Designing a minibinder against a Rhodospirillales phasin

The target is a phasin family protein from Rhodospirillales: MCAAQAKESATKTEEPTFTPFSSEAIMEMNSANIQTFTKMSDVMMKGVATLNEEMSRFASMRFSEDMEAQKSFMACKSPIEAFSVCSSFMQSTMREYFEEVRTLTGIAAEISQQSLTPVEEQTEEILKAANGATKKN

The starting binder is: GAEAVALAFLANFVKFEDLLKEADDDGDDDEGSYFLKMKALFLNFIFTETVFLELLEEERRERR

Predicted complex (target, then binder):
């Protein structure tokens, strides 16, 4: 009769002493999550700034190309020259818009990769702690 | 608004393709007319692109 009661007491005592939800653990989890979110937000903001700078550079380059094309067209003396200038301008324009799409896509991919870095760092520290404990045992 | 400008800009590529096909007509008539059409399309393309690019830059600024 006494053995059954001792087992119940030991079981109850052991479980209350192990608390993964301590106030300190909860606060530390919240701080880590906030820090990770802040790092991701910083990467996103810098990435948006990079995209805006590239789009501004492209627009400025296109304005300059348009001015140069107008000058070349005004200098033409024959319909054959005018046809060559227009054809060359259209081909160059299409190529430059295609290249800009590729450039913007590359920037977007880099932003995506860099925005995941804080999460990967948090995950790796967790795994390192777990592997270190296992290895020593 | 900006959608209409973008469509007008893209339509210029089609208009230039059509004008280039007209060059196969040997130009036994209206060589001056063909030259004037080419000049008008060229200037309209540059104007339309300028408006399109300025609208895109203005939208980027307004996001801030």

All structures and binding outcomes here are computational predictions, and none has been measured.

1. What happens with L53E, when the binder's Leu53 lies against the target's Ala59, Arg62 and Phe63? Predicted affinity decreases, so the parent sequence stays. No reliable pose emerges, but a carboxylate probably suits this largely nonpolar patch poorly, even with an arginine nearby.

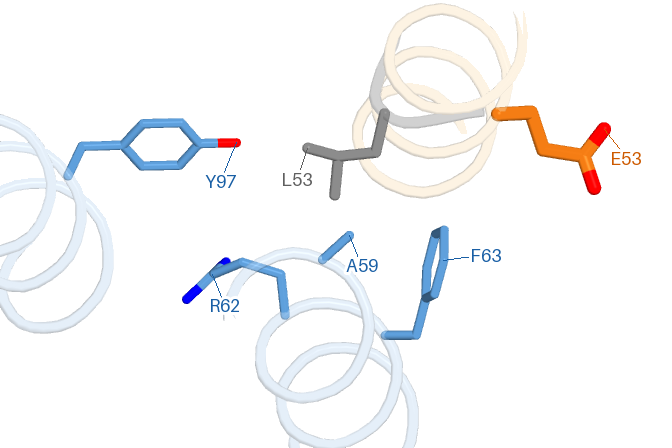
L53E laid onto the earlier design's pose, with the old side chain gray, the new one orange and target Ala59, Arg62, Phe63 and Tyr97 blue. Each close-up shows one of several predicted models, with close polar atoms joined by dashes; the text goes by what most predictions agree on, which may be fewer bonds.

2. Binder Phe16 rests on target Cys86 and Met90, while binder Glu49, near target Asp66, forms a salt bridge with Arg62 and a hydrogen bond to Tyr97. How does F16I + E49Q fare? It is predicted to impair binding and is dropped. The pose is uncertain, and losing either the ring or the charge could be responsible.

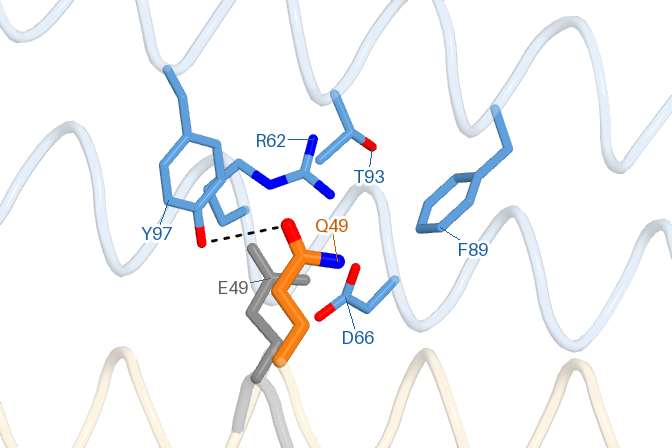
E49Q with target Arg62, Asp66, Phe89, Thr93 and Tyr97.

3. What does E54Y do where the binder's Glu54 only grazes target Phe63? It gives a predicted loss and is set aside. Without a dependable pose the cause is unclear, though the ring may be too bulky.

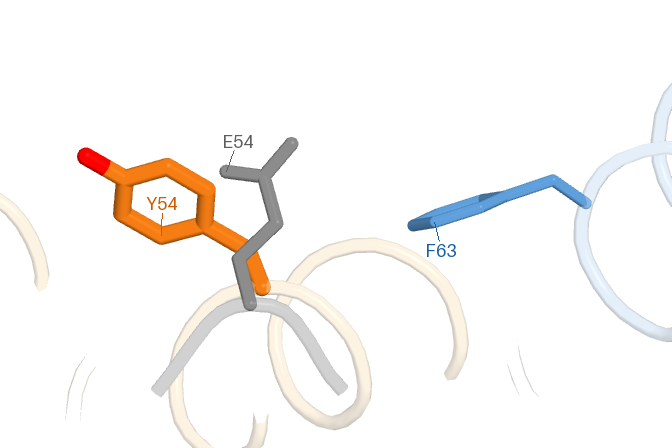
E54Y beside target Phe63.

4. Binder Lys39 lies on target Phe73, and binder Glu57 brushes Met55, Ser56 and Ala59. What follows from K39R + E57D? Predicted affinity is about the same, and the parent sequence stands. Arg39 still meets Phe73, while Asp57 gives up contacts that probably contributed little.

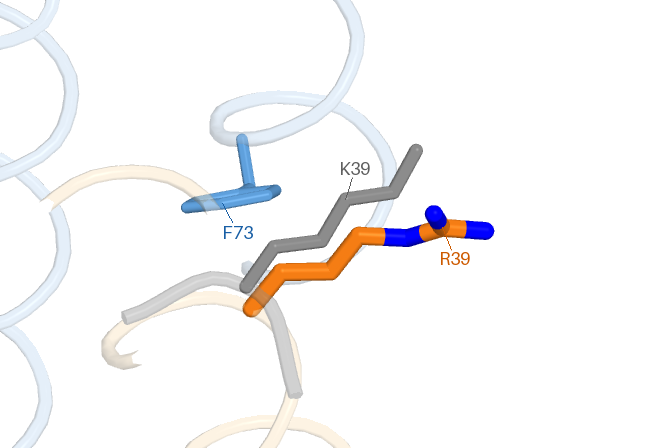
K39R beside target Phe73.

5. Binder Leu43 has no steady target contact, while binder Arg60 touches target Asn52 and Met55 and hydrogen-bonds to the Asn52 backbone. What comes of L43F + R60M? The pair brings a predicted gain and is carried forward. Phe43 reaches target Gln70 and Phe73, and Met60 keeps arginine's neighbors without the hydrogen bond. Elsewhere, binder Leu20, Phe35 and Leu53 pick up target Cys86, Phe73 and Phe58, respectively. Added nonpolar packing probably helps, though neither substitution is tested alone.

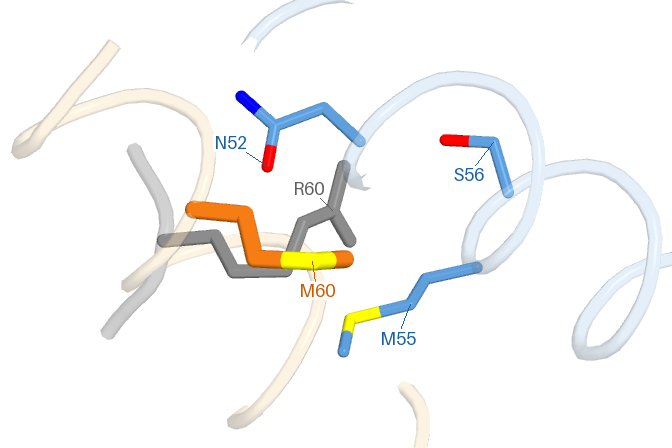
R60M with target Asn52, Met55 and Ser56.

6. How does E49K fare, given that binder Glu49 pairs with target Arg62 and Tyr97 but sits near Asp66? The predicted loss is large, and glutamate stays. No trustworthy pose is found. Lysine might complement Asp66, but trading the Arg62 salt bridge for repulsion likely costs much more.

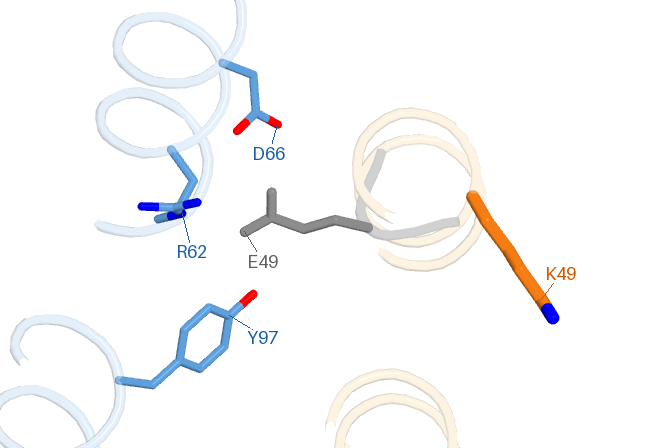
E49K laid onto the earlier design's pose, with target Arg62, Asp66 and Tyr97.

7. What about E54S, where binder Glu54 lightly touches target Phe63? Predicted binding is essentially unchanged, so the parent sequence remains. Serine makes the same glancing contact, suggesting that this position tolerates a small side chain better than tyrosine and does not need its charge.

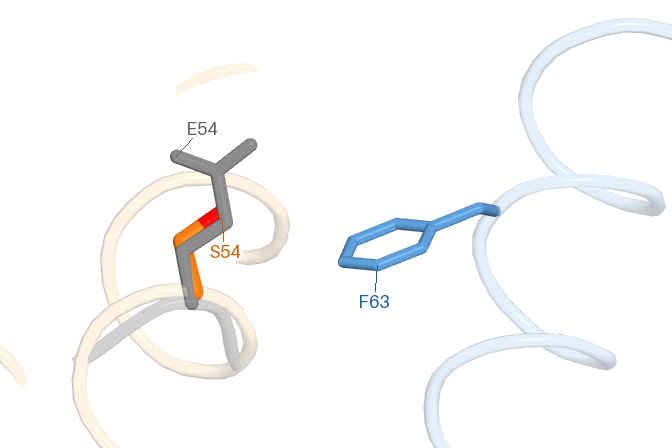
E54S beside target Phe63.

8. Binder Glu17 skims target Met90 and Met94, and binder Glu57 now rests on Ala59. What is the effect of E17L + E57L? It is expected to enhance affinity, and both substitutions join the parent sequence. Leu17 settles against both methionines and Leu57 covers Ser56, Ala59 and Phe63, although binder Leu53 leaves Phe58. Leucine plausibly suits these mostly nonpolar surfaces better than glutamate, but the pair shares the credit.

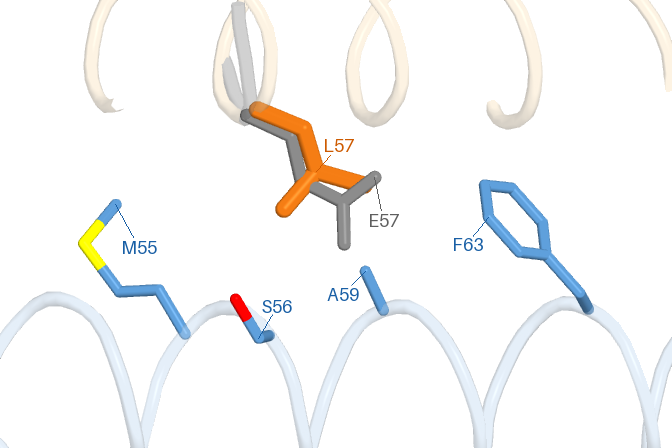
E57L with target Met55, Ser56, Ala59 and Phe63.

9. Binder Lys39 touches target Phe73, and binder Phe42 sits among Ala69, Gln70, Phe73, Cys86 and Phe89. Where does K39L + F42L lead? Predicted affinity decreases sharply, and the pair is discarded. No pose is reliable. Leucine may underfill the space around Phe42, and losing lysine may also matter.

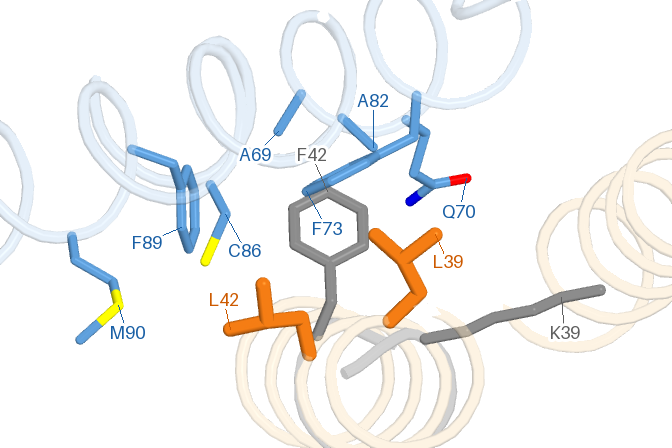
F42L and K39L with target Ala69, Gln70, Phe73, Ala82, Cys86, Phe89 and Met90.

10. What does M38L do where binder Met38 meets target Ala82, Phe83 and Cys86? It is predicted to be roughly neutral and is not adopted. Leucine keeps the same partners, probably because it is similarly sized and nonpolar.

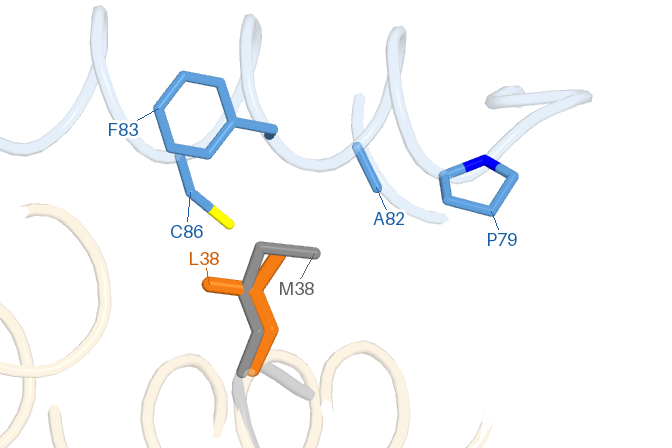
M38L with target Pro79, Ala82, Phe83 and Cys86.

11. Binder Glu3 has no lasting target contact, whereas binder Phe42 spans target Ala69, Gln70, Phe73, Cys86 and Phe89. How does E3P + F42L compare? It is expected to reduce affinity and is dropped. Pro3 makes no steady contact either, Leu42 loses Ala69 and Gln70, and several contacts elsewhere slip. The smaller side chain at 42 is the likelier cause, though proline could disturb the first helix.

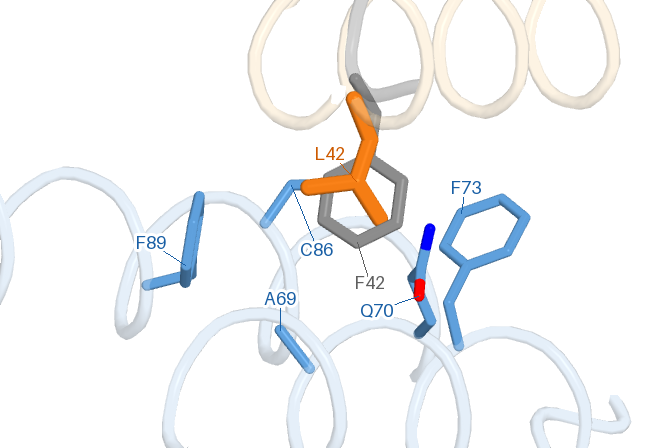
F42L with target Ala69, Gln70, Phe73, Cys86 and Phe89.

12. Binder Phe13 covers target Met90, Thr93 and Met94, and binder Phe16 touches Cys86 and Met90. What happens with F13N + F16Y? A large predicted loss leaves the parent sequence in place. Neither new residue holds a contact, and binder Phe9 and Leu17 lose theirs too. Polar groups facing this nonpolar surface may dislodge the first helix, with either substitution possibly responsible.

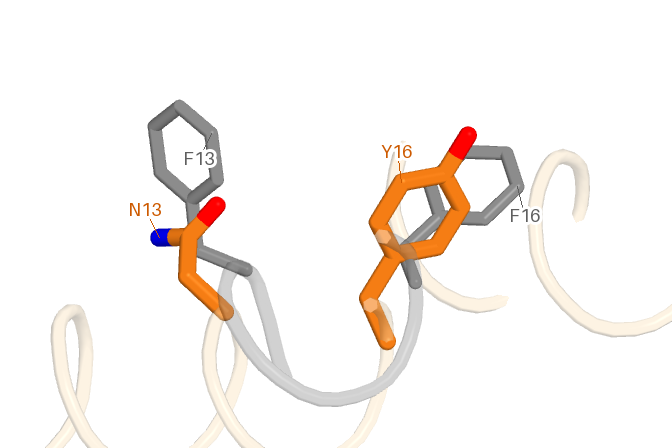
F13N and F16Y, with the old binder laid onto the new pose and no target residue close enough to draw.

13. Binder Phe35 contacts target Phe73, Pro79 and Ala82, and binder Met38 contacts Ala82, Phe83 and Cys86. What results from F35Q + M38F? The pair is predicted to impair binding and is not kept. Gln35 retains only Pro79 and Phe38 loses Ala82, although binder Leu20 gains Ser87. Polarity at 35 or bulk at 38 could spoil the fit.

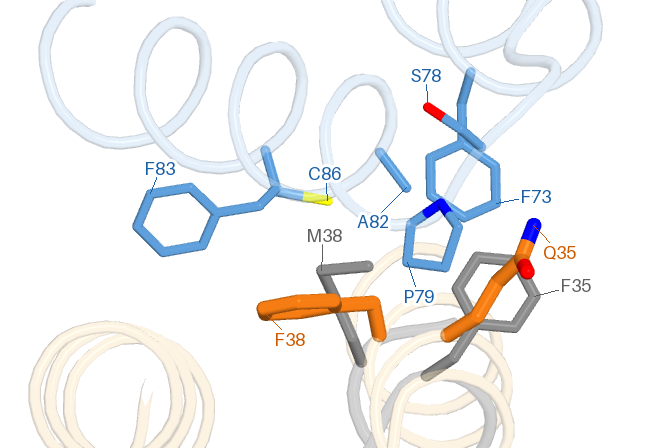
M38F and F35Q with target Phe73, Ser78, Pro79, Ala82, Phe83 and Cys86.

14. What does L56H + L57P do, given that binder Leu56 touches target Met55 and binder Leu57 covers Ser56, Ala59 and Phe63? Predicted affinity decreases, and both leucines stay. Neither replacement keeps a steady contact. Histidine is more polar, and proline may also distort the second helix.

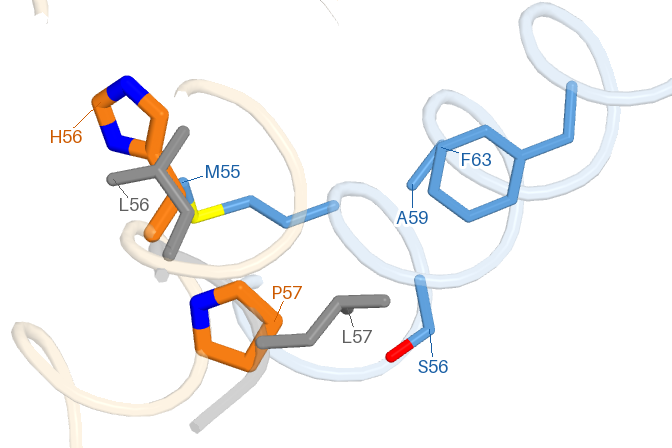
L57P and L56H with target Met55, Ser56, Ala59 and Phe63.

15. How does K39R fare alone, where binder Lys39 lies along target Phe73? No real change in affinity is predicted, and lysine is retained. Arginine keeps the contact, presumably because both long side chains can lie across the ring.

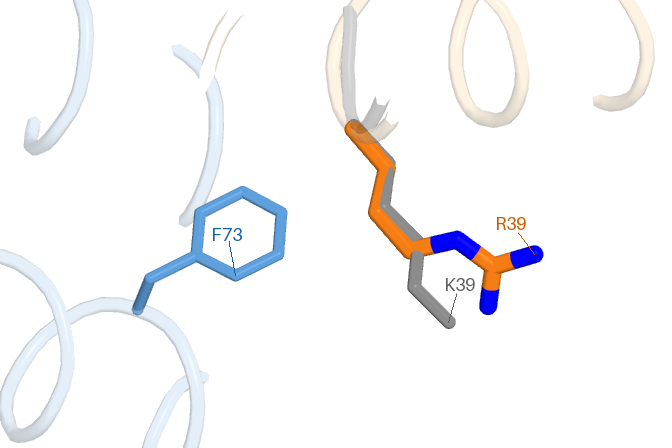
K39R beside target Phe73.

16. What follows from F13A, when binder Phe13 rests on target Met90, Thr93 and Met94? Predicted affinity increases, and alanine enters the parent sequence. Ala13 only brushes Met90, so the contacts do not explain the gain. Alanine may ease crowding or favor the helix, which also suggests that trial 12 suffered from more than losing this ring.

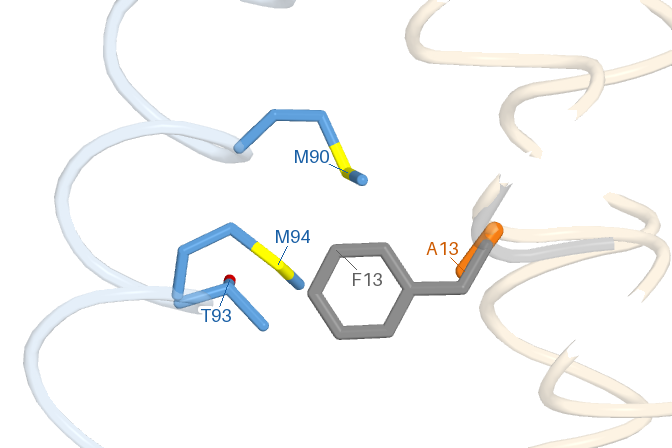
F13A with target Met90, Thr93 and Met94.

17. Binder Phe35 meets target Phe73, Pro79 and Ala82, while binder Phe42 meets Ala69, Gln70, Phe73, Cys86 and Phe89. What comes of F35M + F42L? The result is a predicted loss, and the pair is dropped. Met35 leaves Phe73, Leu42 holds only Phe73 and Phe89, and binder Phe43 also loses Phe73, though Met38 gains it. The aromatic cluster probably loosens. Every variant with F42L has a predicted loss, but none isolates it.

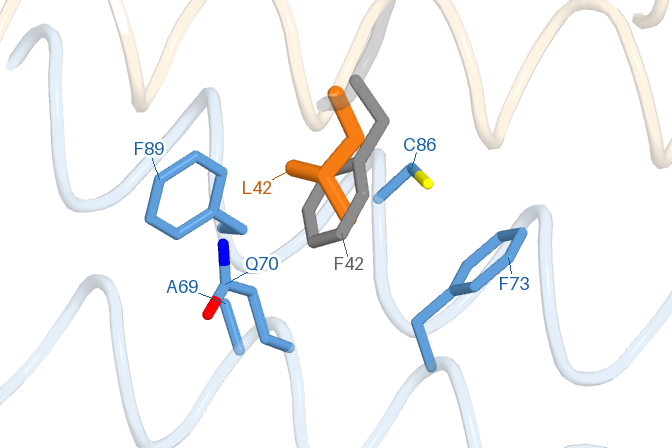
F42L with target Ala69, Gln70, Phe73, Cys86 and Phe89.

18. Binder Ile46 touches target Asp66, Gln70 and Phe89, and binder Leu57 touches Ser56, Ala59 and Phe63. How does I46M + L57A fare? It is expected to reduce affinity, so the parent sequence stands. Met46 trades Gln70 for Ala69, and Ala57 has no steady contact. Alanine is probably too short to replace leucine, though the change at 46 may contribute.

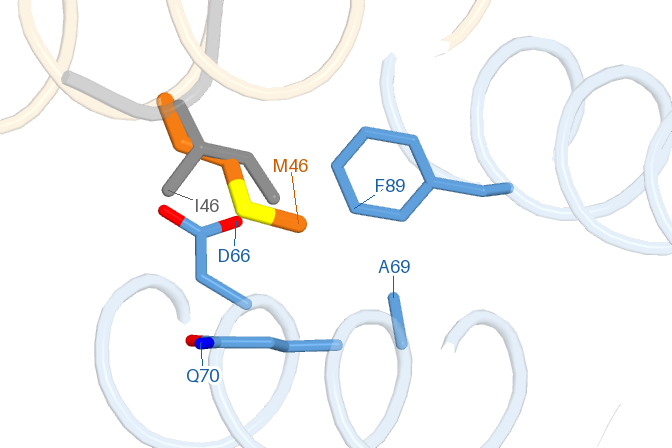
I46M with target Asp66, Ala69, Gln70 and Phe89.

The best design, from trial 16, carries F13A + E17L + L43F + E57L + R60M. It has a confidently modelled interface and is predicted to bind far better than the start: GAEAVALAFLANAVKFLDLLKEADDDGDDDEGSYFLKMKALFFNFIFTETVFLELLLEEMRERR

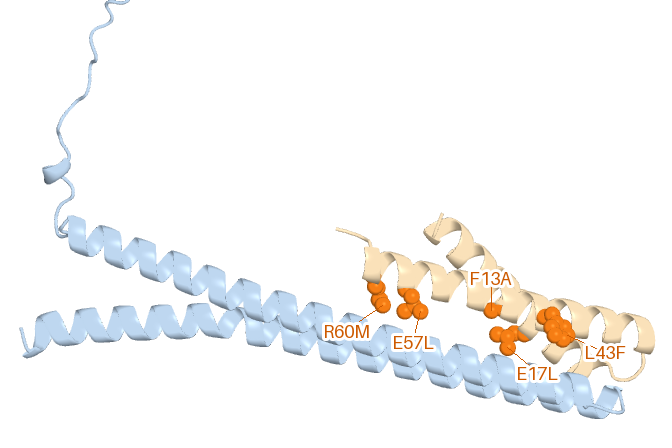
The final complex, with the target pale blue, the binder pale orange and side chains that differ from the start as orange spheres.

The predictions favor broad nonpolar coverage of the target's helices. Binder Phe35, Phe42 and Phe43 gather around target Phe73, with methionine or leucine at 38 and lysine or arginine at 39 beside them. Binder Phe16, Leu17, Leu20 and Phe45 cover the surface formed by target Phe83, Cys86, Phe89 and Met90, where alanine is preferred to phenylalanine at binder position 13. Further along, binder Ile46, Leu53, Leu57 and Met60 follow the target from Gln70 back to Asn52. Many of these preferences rest on paired substitutions or modelled contacts alone.

The clearest charged anchor is binder Glu49, facing target Arg62 and Tyr97. The predictions argue against lysine there, glutamate at 53 and tyrosine at 54. Less certainly, they also disfavor shrinking Phe42 or Leu57, putting polar groups at 13, 16 or 35, and placing proline in the contacting helix.